The starting design is a nanobody modelled against a GNAT-family acetyltransferase from Weissella soli. It sits mainly on its long CDR3, which reaches across the target's strands, while CDR2 leans on a neighbouring helix and loop.

Target sequence: MELRSWQPANETIFIQLLSEESINTALQVTGNLHTLFTHYLATPSVAIRVDNTIVGGIFLDEDIDSQRLETTHVISYFLHPDWRHQGIMTVALLALLQTYHQTTITAEVDGNNAASIALLKRLAFTEVTQFTNIFGQTIRLFTKEIV

Starting nanobody: QVQLVESGGGLVQAGGSLRLSCAVSGRTDRVKSMGWFRQAPGKEREFVAGIIFILETSYVADSAKGRFTISRDNAKNSVYLQMDSLKPEDTALYYCAADRRLRLHIVIDEEEYNYWGQGTQVTVSS

Predicted starting complex, target first:
């Protein structure tokens, strides 16, 4: 398993993964996936690769609060269903989190995604709030402070 | 550092139209999505419509679906709410709000929006 930066040639697999029913339901992504891909090409976001196959990814965004002079790093992550429950996302997130220090990481998870919630708790994230999306679904927000 | 100013409210007869504008100034690069909310007298503020800039996706609440349209003019740093077929039930103070966080889908909870305008009044007479 490798973490690799997204490359321009990866757009087709990026769109295929985000269009997969279980991934799309978990991330709740709608709209122009080309402009989304172009955005993540310019960030430290990563593809998860197993045996030269891209099987998932971790998106990294920044939430910049200029009034408090704070930056929080926001993660979203996904894995093709055929590759779940093998510890792949646990290893991928641990490797990514090791690259941060003196910051806050947040993650948004569908409240019905028990596997993802359990993973975040195992990685010492704590839930801080929840909110509602346009489908009436509860989204739970987790944070981890990195020293 | 982000300022939002609504305009375009007023008095209109039922069945009429209005176009609300929200001008965004300051650190406009910090704004990732925008929404319109409204508050009728004696009611809680409620979501009306939202747009996520990078995804070019929008959503209109069920109470206004088919009648209202949200759009963006990137060149003028403005977001619009076109309101057609207005009803007396649409009478409210309308607010624009901005979210500095990139979301993969539109959020309806007002607590998730970081910046707010002062509101513009829309009154629909029967």

All structures and outcomes here come from a structural model: they are plausible predictions, not measurements. Numbering runs sequentially along each chain rather than following an antibody scheme.

In CDR3, R100 and R103 form salt bridges with the target's acidic D63, D65 and E108, while L104 settles among target L27, V29, L36 and F59. Further along, I106 and I108 pair their backbones with target I134 and T132. In CDR2, I54 and L55 rest against target L36. Each candidate carries one or more replacements in the nanobody and is compared with the working design, the best one so far.

The first candidate is L102→K, and predicted affinity falls steeply. The leucine lies against target H39 and D61. The lysine leaves H39, reaches target D63 and V74, and hydrogen-bonds to the backbone of E62. Positive charge looks sensible beside so many acids, but the whole pose shifts and CDR2 loses its backbone bonds to target T35 and N32. The local gain apparently comes at the expense of the wider fit.

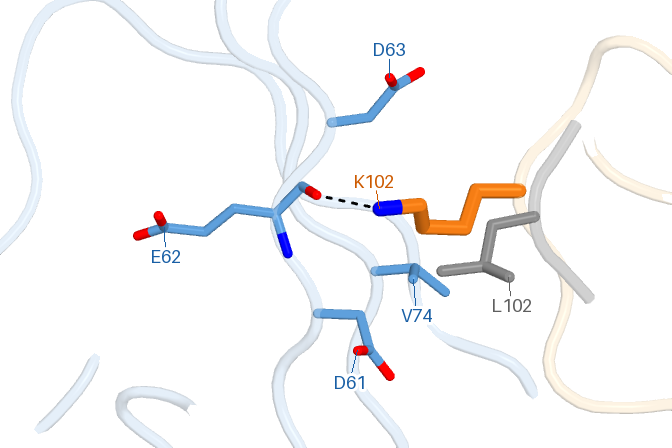
L102→K near target D61, E62, D63 and V74, with the old binder laid onto the new pose; the old side chain is gray, the new one orange and target residues blue. The close-ups each come from a single predicted structure, whose polar contacts are dashed; some don't hold up in repeat predictions, and the text doesn't count them.

With R100→L, L102→S, V107→P and E112→L together, the candidate ranks lower. L100 only grazes target D63, giving up the arginine's salt bridges to D63 and D65. S102 finds hydrogen bonds to D63 but leaves target H39, while P107 and L112 still touch target F131. The lost charge pairing is a plausible cause, though no single replacement can be blamed.

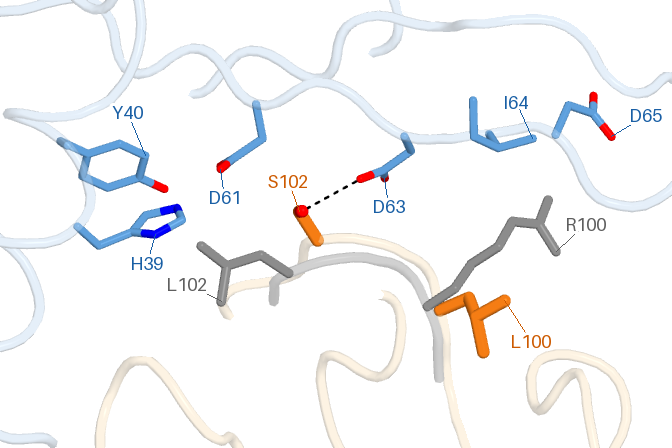
L102→S and R100→L, shown with target H39, Y40, D61, D63, I64 and D65.

R103→T on its own makes a much poorer predicted binder. The arginine forms a salt bridge with target E108, and threonine has neither the charge nor the reach to do so. The model no longer places the nanobody reliably, which suggests that this pairing helps locate the whole loop.

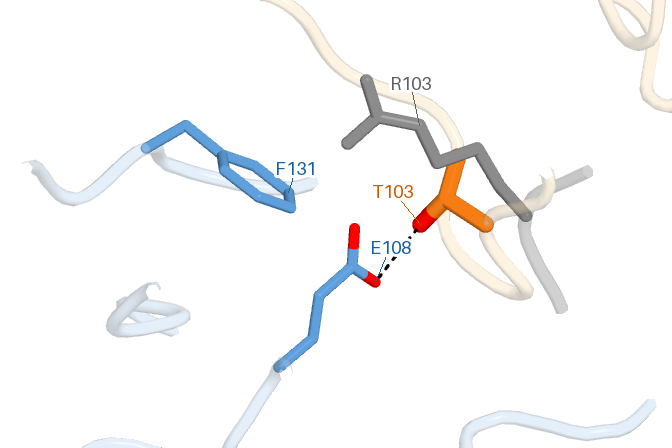
R103→T beside target E108 and F131.

Next come T57→S, Y59→F, R103→N and L104→T, and predicted affinity decreases sharply. There is no dependable pose to inspect. The CDR2 replacements trim residues that touch target T30 and I134, and threonine offers much less nonpolar surface to the pocket around target L27 and V29. Asparagine also removes the charge facing target E108, which, judging by R103→T, may be enough in itself.

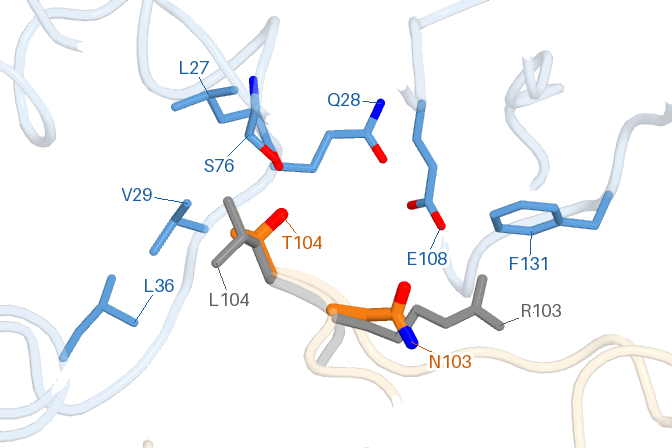
L104→T and R103→N laid onto the earlier design's pose, among target L27, V29, L36, E108 and F131.

A candidate combining R101→Y, L102→S, L104→P and I106→L ranks far lower. The original residues touch target D63, H39, the nonpolar pocket and I134, respectively, so much of CDR3's contact surface changes at once. Proline also restricts the backbone and removes an amide hydrogen. With no settled pose, these effects cannot be separated.

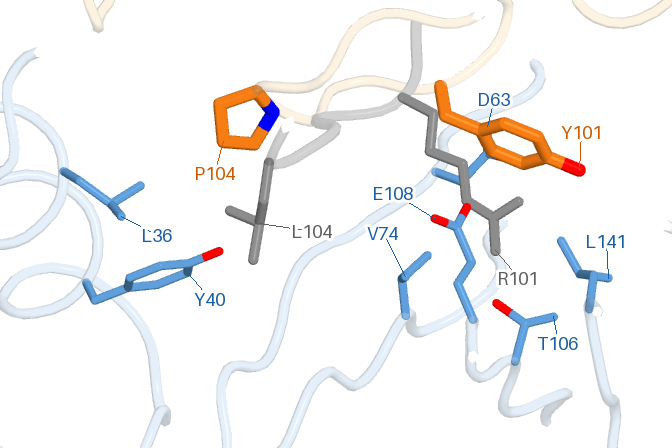
L104→P and R101→Y laid onto the earlier design's pose, near target L36, Y40, D63, V74 and E108.

R30→K with L55→F brings a large fall in predicted affinity. In the working design, R30 touches target I64, and L55 fits against target G31 and L36 while its backbone bonds to N32. A rigid ring may be awkward in that space, but the model gives no trustworthy placement and neither replacement is tested alone.

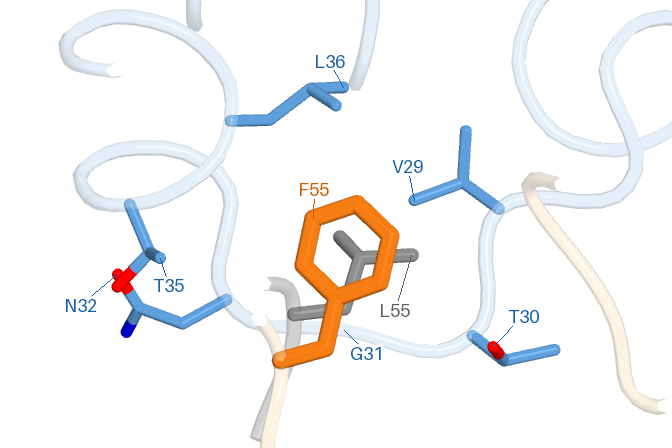
L55→F alongside target V29, G31, N32, T35 and L36.

Pairing R100→M with D109→G gives a poorer predicted binder. Methionine is long but uncharged, and merely brushes target D63 where arginine pairs with both D63 and D65. Glycine gives up the aspartate's contacts with target F131 and T132, and the backbone bond from I106 to target I134 goes too. Again a neutral residue at position 100 accompanies a loss, though again with other changes present.

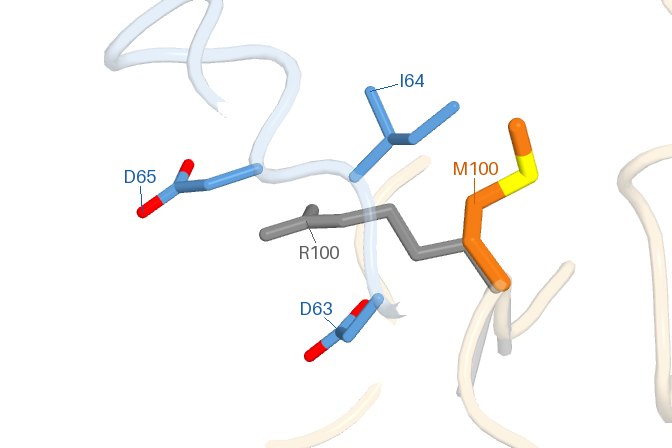
R100→M facing target D63, I64 and D65.

I108→V leaves predicted affinity essentially unchanged. Valine keeps the backbone bond to target T132 and still lies along T132, N133 and I134. Both side chains are β-branched and suit an extended backbone, so the extra carbon seems dispensable. The working design keeps its isoleucine.

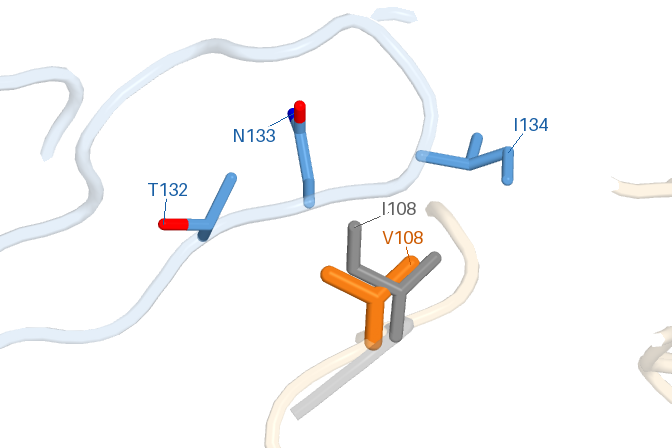
I108→V against target T132, N133 and I134.

With I54→V, predicted affinity rises. Either residue bonds through its backbone to target T35 and rests on L36 and H39, so the contacts do not explain the gain. The smaller side chain may simply sit more comfortably against the helix. V54 enters the working design.

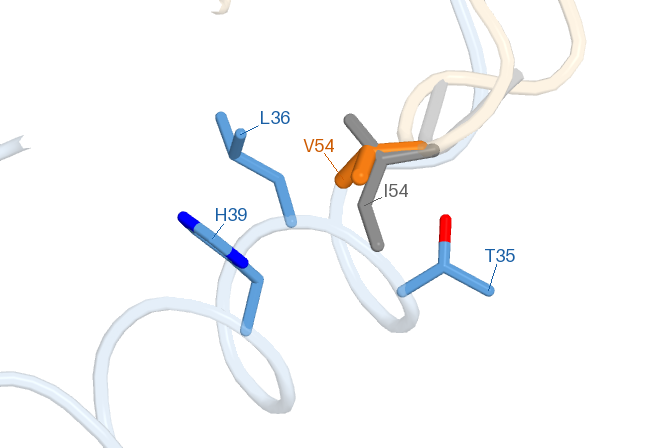
I54→V next to target T35, L36 and H39.

The candidate carrying L104→Y and H105→S ranks higher. Tyrosine keeps the leucine's contacts with target L27 and V29, gives up L36 and F59, and adds hydrogen bonds to target Y40 and S76, plus a backbone bond to target T30. The pocket evidently has polar partners that leucine cannot use. Serine trades the histidine's packing on target Q28, N133 and I139 for a hydrogen bond to N133 and contact with F135. The credit belongs to the pair, and both are carried forward.

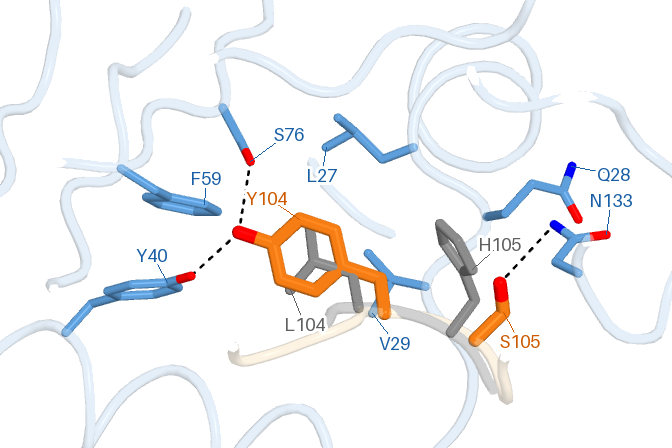
L104→Y and H105→S among target L27, Q28, V29, Y40, F59, S76 and N133.

T57→S, now by itself, ranks about level with the working design. At this stage the threonine only skims target T30 and G31. Serine makes a hydrogen bond to the backbone of target T30, but with no evident benefit, and it is not adopted here.

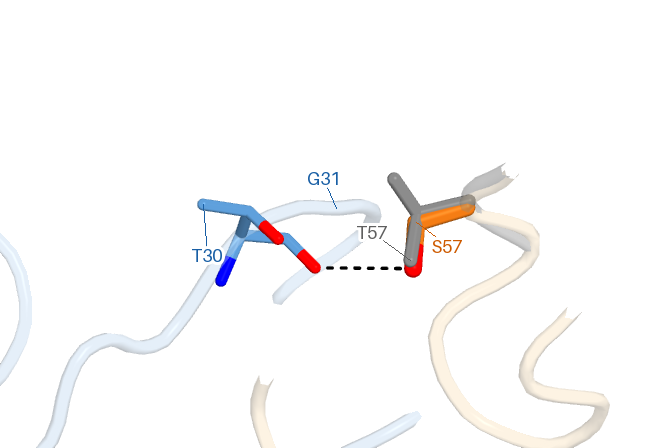
T57→S beside target T30 and G31.

After R101→Y, S105→P, I108→T and D109→A, predicted affinity decreases greatly. In the working design, R101 now forms salt bridges with target D63 and E108 and a hydrogen bond to target T106, and tyrosine cannot supply that charge. Proline and alanine lack the side-chain groups that bond to target N133 and T132, and threonine makes the contact with I134 more polar. No convincing pose emerges to show which matters most.

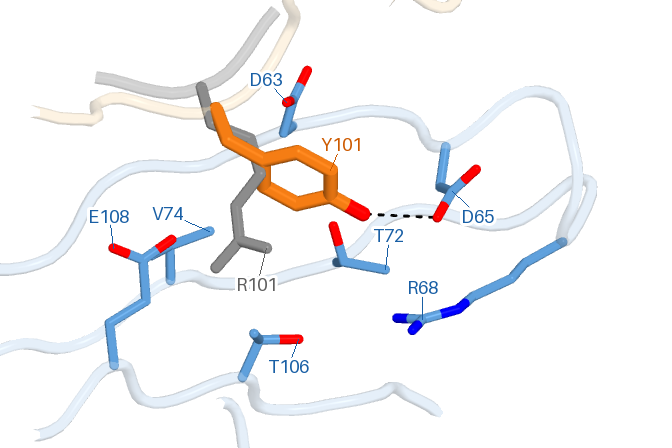
R101→Y with target D63, V74, T106 and E108 around it.

R30→T, T57→S, V107→T and E112→Q together yield a better predicted binder. T107 stays on target F131 and adds a hydrogen bond to the backbone of T132, something valine's side chain cannot do. Q112 also stays on F131 while shedding a negative charge, which may suit this acidic target. The nanobody's T30 keeps contact with target I64 but loses the arginine's bond to S66, and S57 remains peripheral.

Elsewhere, the nanobody's Q1, K32 and F47 pick up target S66, E62 and I134, respectively, while Y104 and D109 lose their bonds to the target backbone and L102 leaves target H39. The gain cannot be assigned to one replacement, and all four join the working design.

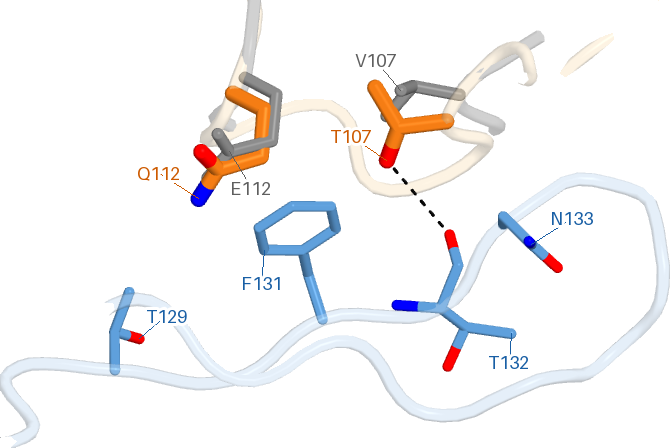
V107→T and E112→Q by target T129, F131, T132 and N133.

The set R27→F, L55→G, Y59→F and S105→H ranks much lower. Glycine strips away most of the leucine's packing on target G31 and L36, and the backbone bond to N32 disappears. The nanobody's F59 lacks the hydroxyl that bonded to target T30, and F27 moves from target S66 to Q67. H105 finds new partners, including target A26 and E108, but in a shifted pose, where they evidently do not make up for the losses.

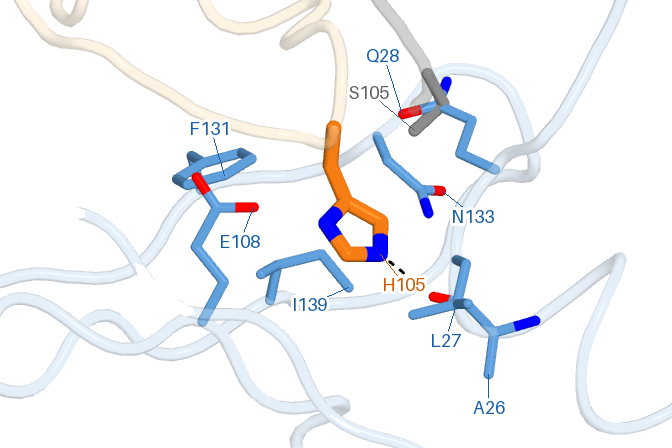
S105→H amid target A26, Q28, E108, F131, N133 and I139.

Predicted affinity falls a long way with R27→K, V54→I, L102→M and Y115→L. K27 loses the arginine's contact with target S66, and L115 loses a faint one with target I64. I54 and M102 keep their predecessors' partners, although I54 undoes an earlier gain. The contacts made by the nanobody's Q1, K32 and F47 also vanish, but these modest changes only partly explain so large a drop.

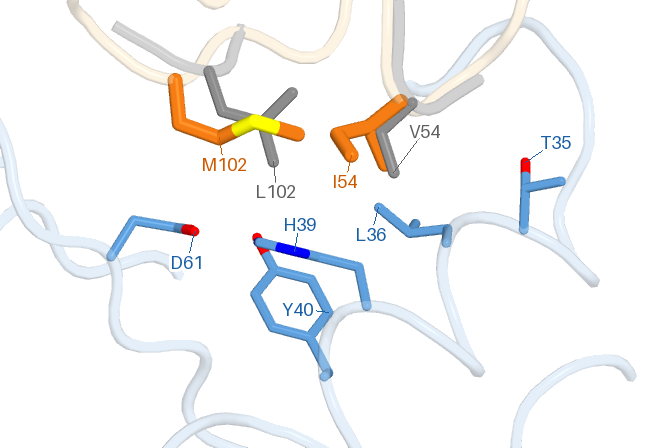
V54→I and L102→M near target T35, L36, H39, Y40 and D61.

T30→V in the nanobody makes no appreciable difference to the ranking. Valine has nearly the same shape as threonine and touches target I64 just as it does, so the hydroxyl appears unimportant. The working design retains threonine.

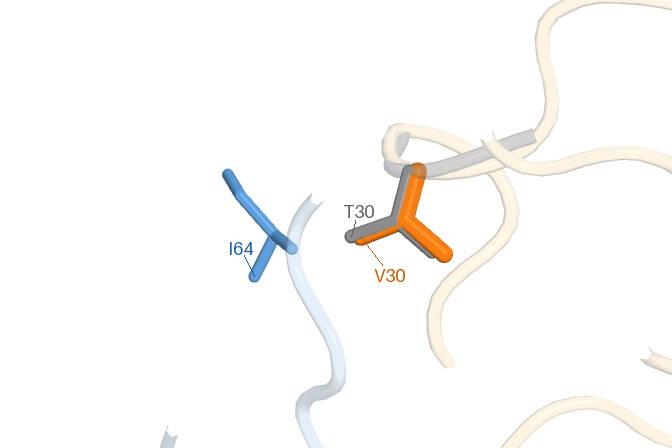
The nanobody's T30→V against target I64.

Combining R27→K, S57→G, Y59→R and I108→Q produces a far poorer predicted binder. Y59 and I108 both lie on target I134, with the tyrosine also touching F135 and bonding to target T30. Flexible polar side chains probably cover this nonpolar patch badly. The other replacements alter lighter contacts near target S66 and G31, and without a reliable pose the explanation stays tentative.

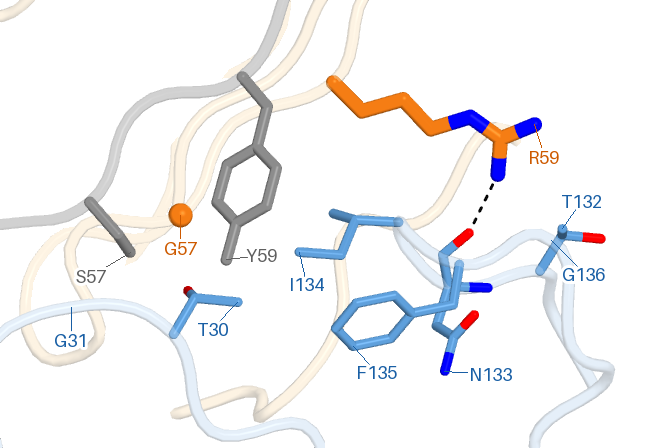
Y59→R and S57→G near target T30, G31, I134 and F135.

R101→K with L102→R sharply decreases predicted affinity. Lysine keeps the charge yet fails to reproduce the arginine's bonds to target D63, T106 and E108, perhaps because it lacks the broad guanidinium group. R102 leaves target D61 for E108 and F131, and the pose shifts. As with L102→K, a positive residue here accompanies a rearranged interface, although this time position 101 may share responsibility.

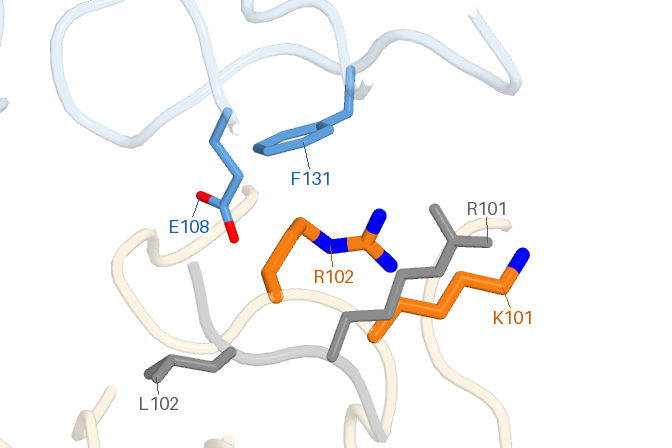
R101→K and L102→R near target E108 and F131, with the old binder laid onto the new pose.

The best design overall therefore carries R30→T, I54→V, T57→S, L104→Y, H105→S, V107→T and E112→Q. It ranks far higher than the start, and its interface is predicted with confidence.

Final nanobody: QVQLVESGGGLVQAGGSLRLSCAVSGRTDTVKSMGWFRQAPGKEREFVAGIIFVLESSYVADSAKGRFTISRDNAKNSVYLQMDSLKPEDTALYYCAADRRLRYSITIDEEQYNYWGQGTQVTVSS

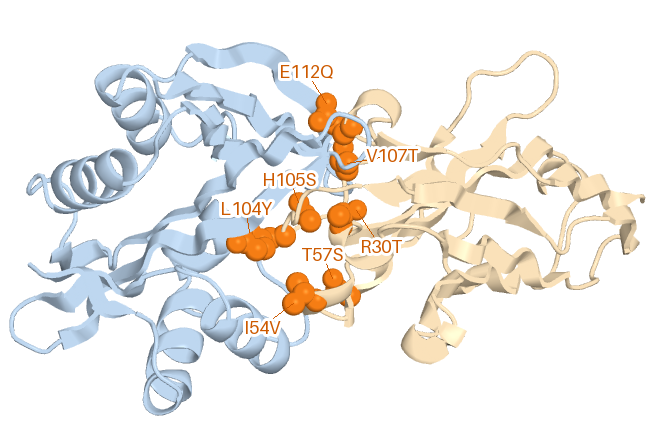
The whole final complex, with the target pale blue, the binder pale orange and side chains that differ from the start as orange spheres.

For this target, the predictions favor a CDR3 with arginines at 100, 101 and 103 facing the target's D63, D65 and E108, the evidence being most direct for 103. Between them, position 102 is best left as leucine. Tyrosine at 104, together with serine at 105, suits a site that offers both nonpolar packing on target L27 and V29 and hydrogen bonds to Y40, S76 and N133. Binder positions 106 to 108 should keep their backbone pairing along target T132 to I134, with isoleucine at 106, threonine favored at 107 as part of a group of changes, and isoleucine or valine at 108.

In CDR2, the predictions favor valine at 54 and leucine at 55 against target L36, and tyrosine at 59 over target I134 and F135. Binder positions 30 and 57 tolerate similar small residues. The changes to avoid are neutralizing the CDR3 arginines, adding positive charge at 102, and seeking new local contacts at the cost of the pose that holds CDR2 and CDR3 on the target together.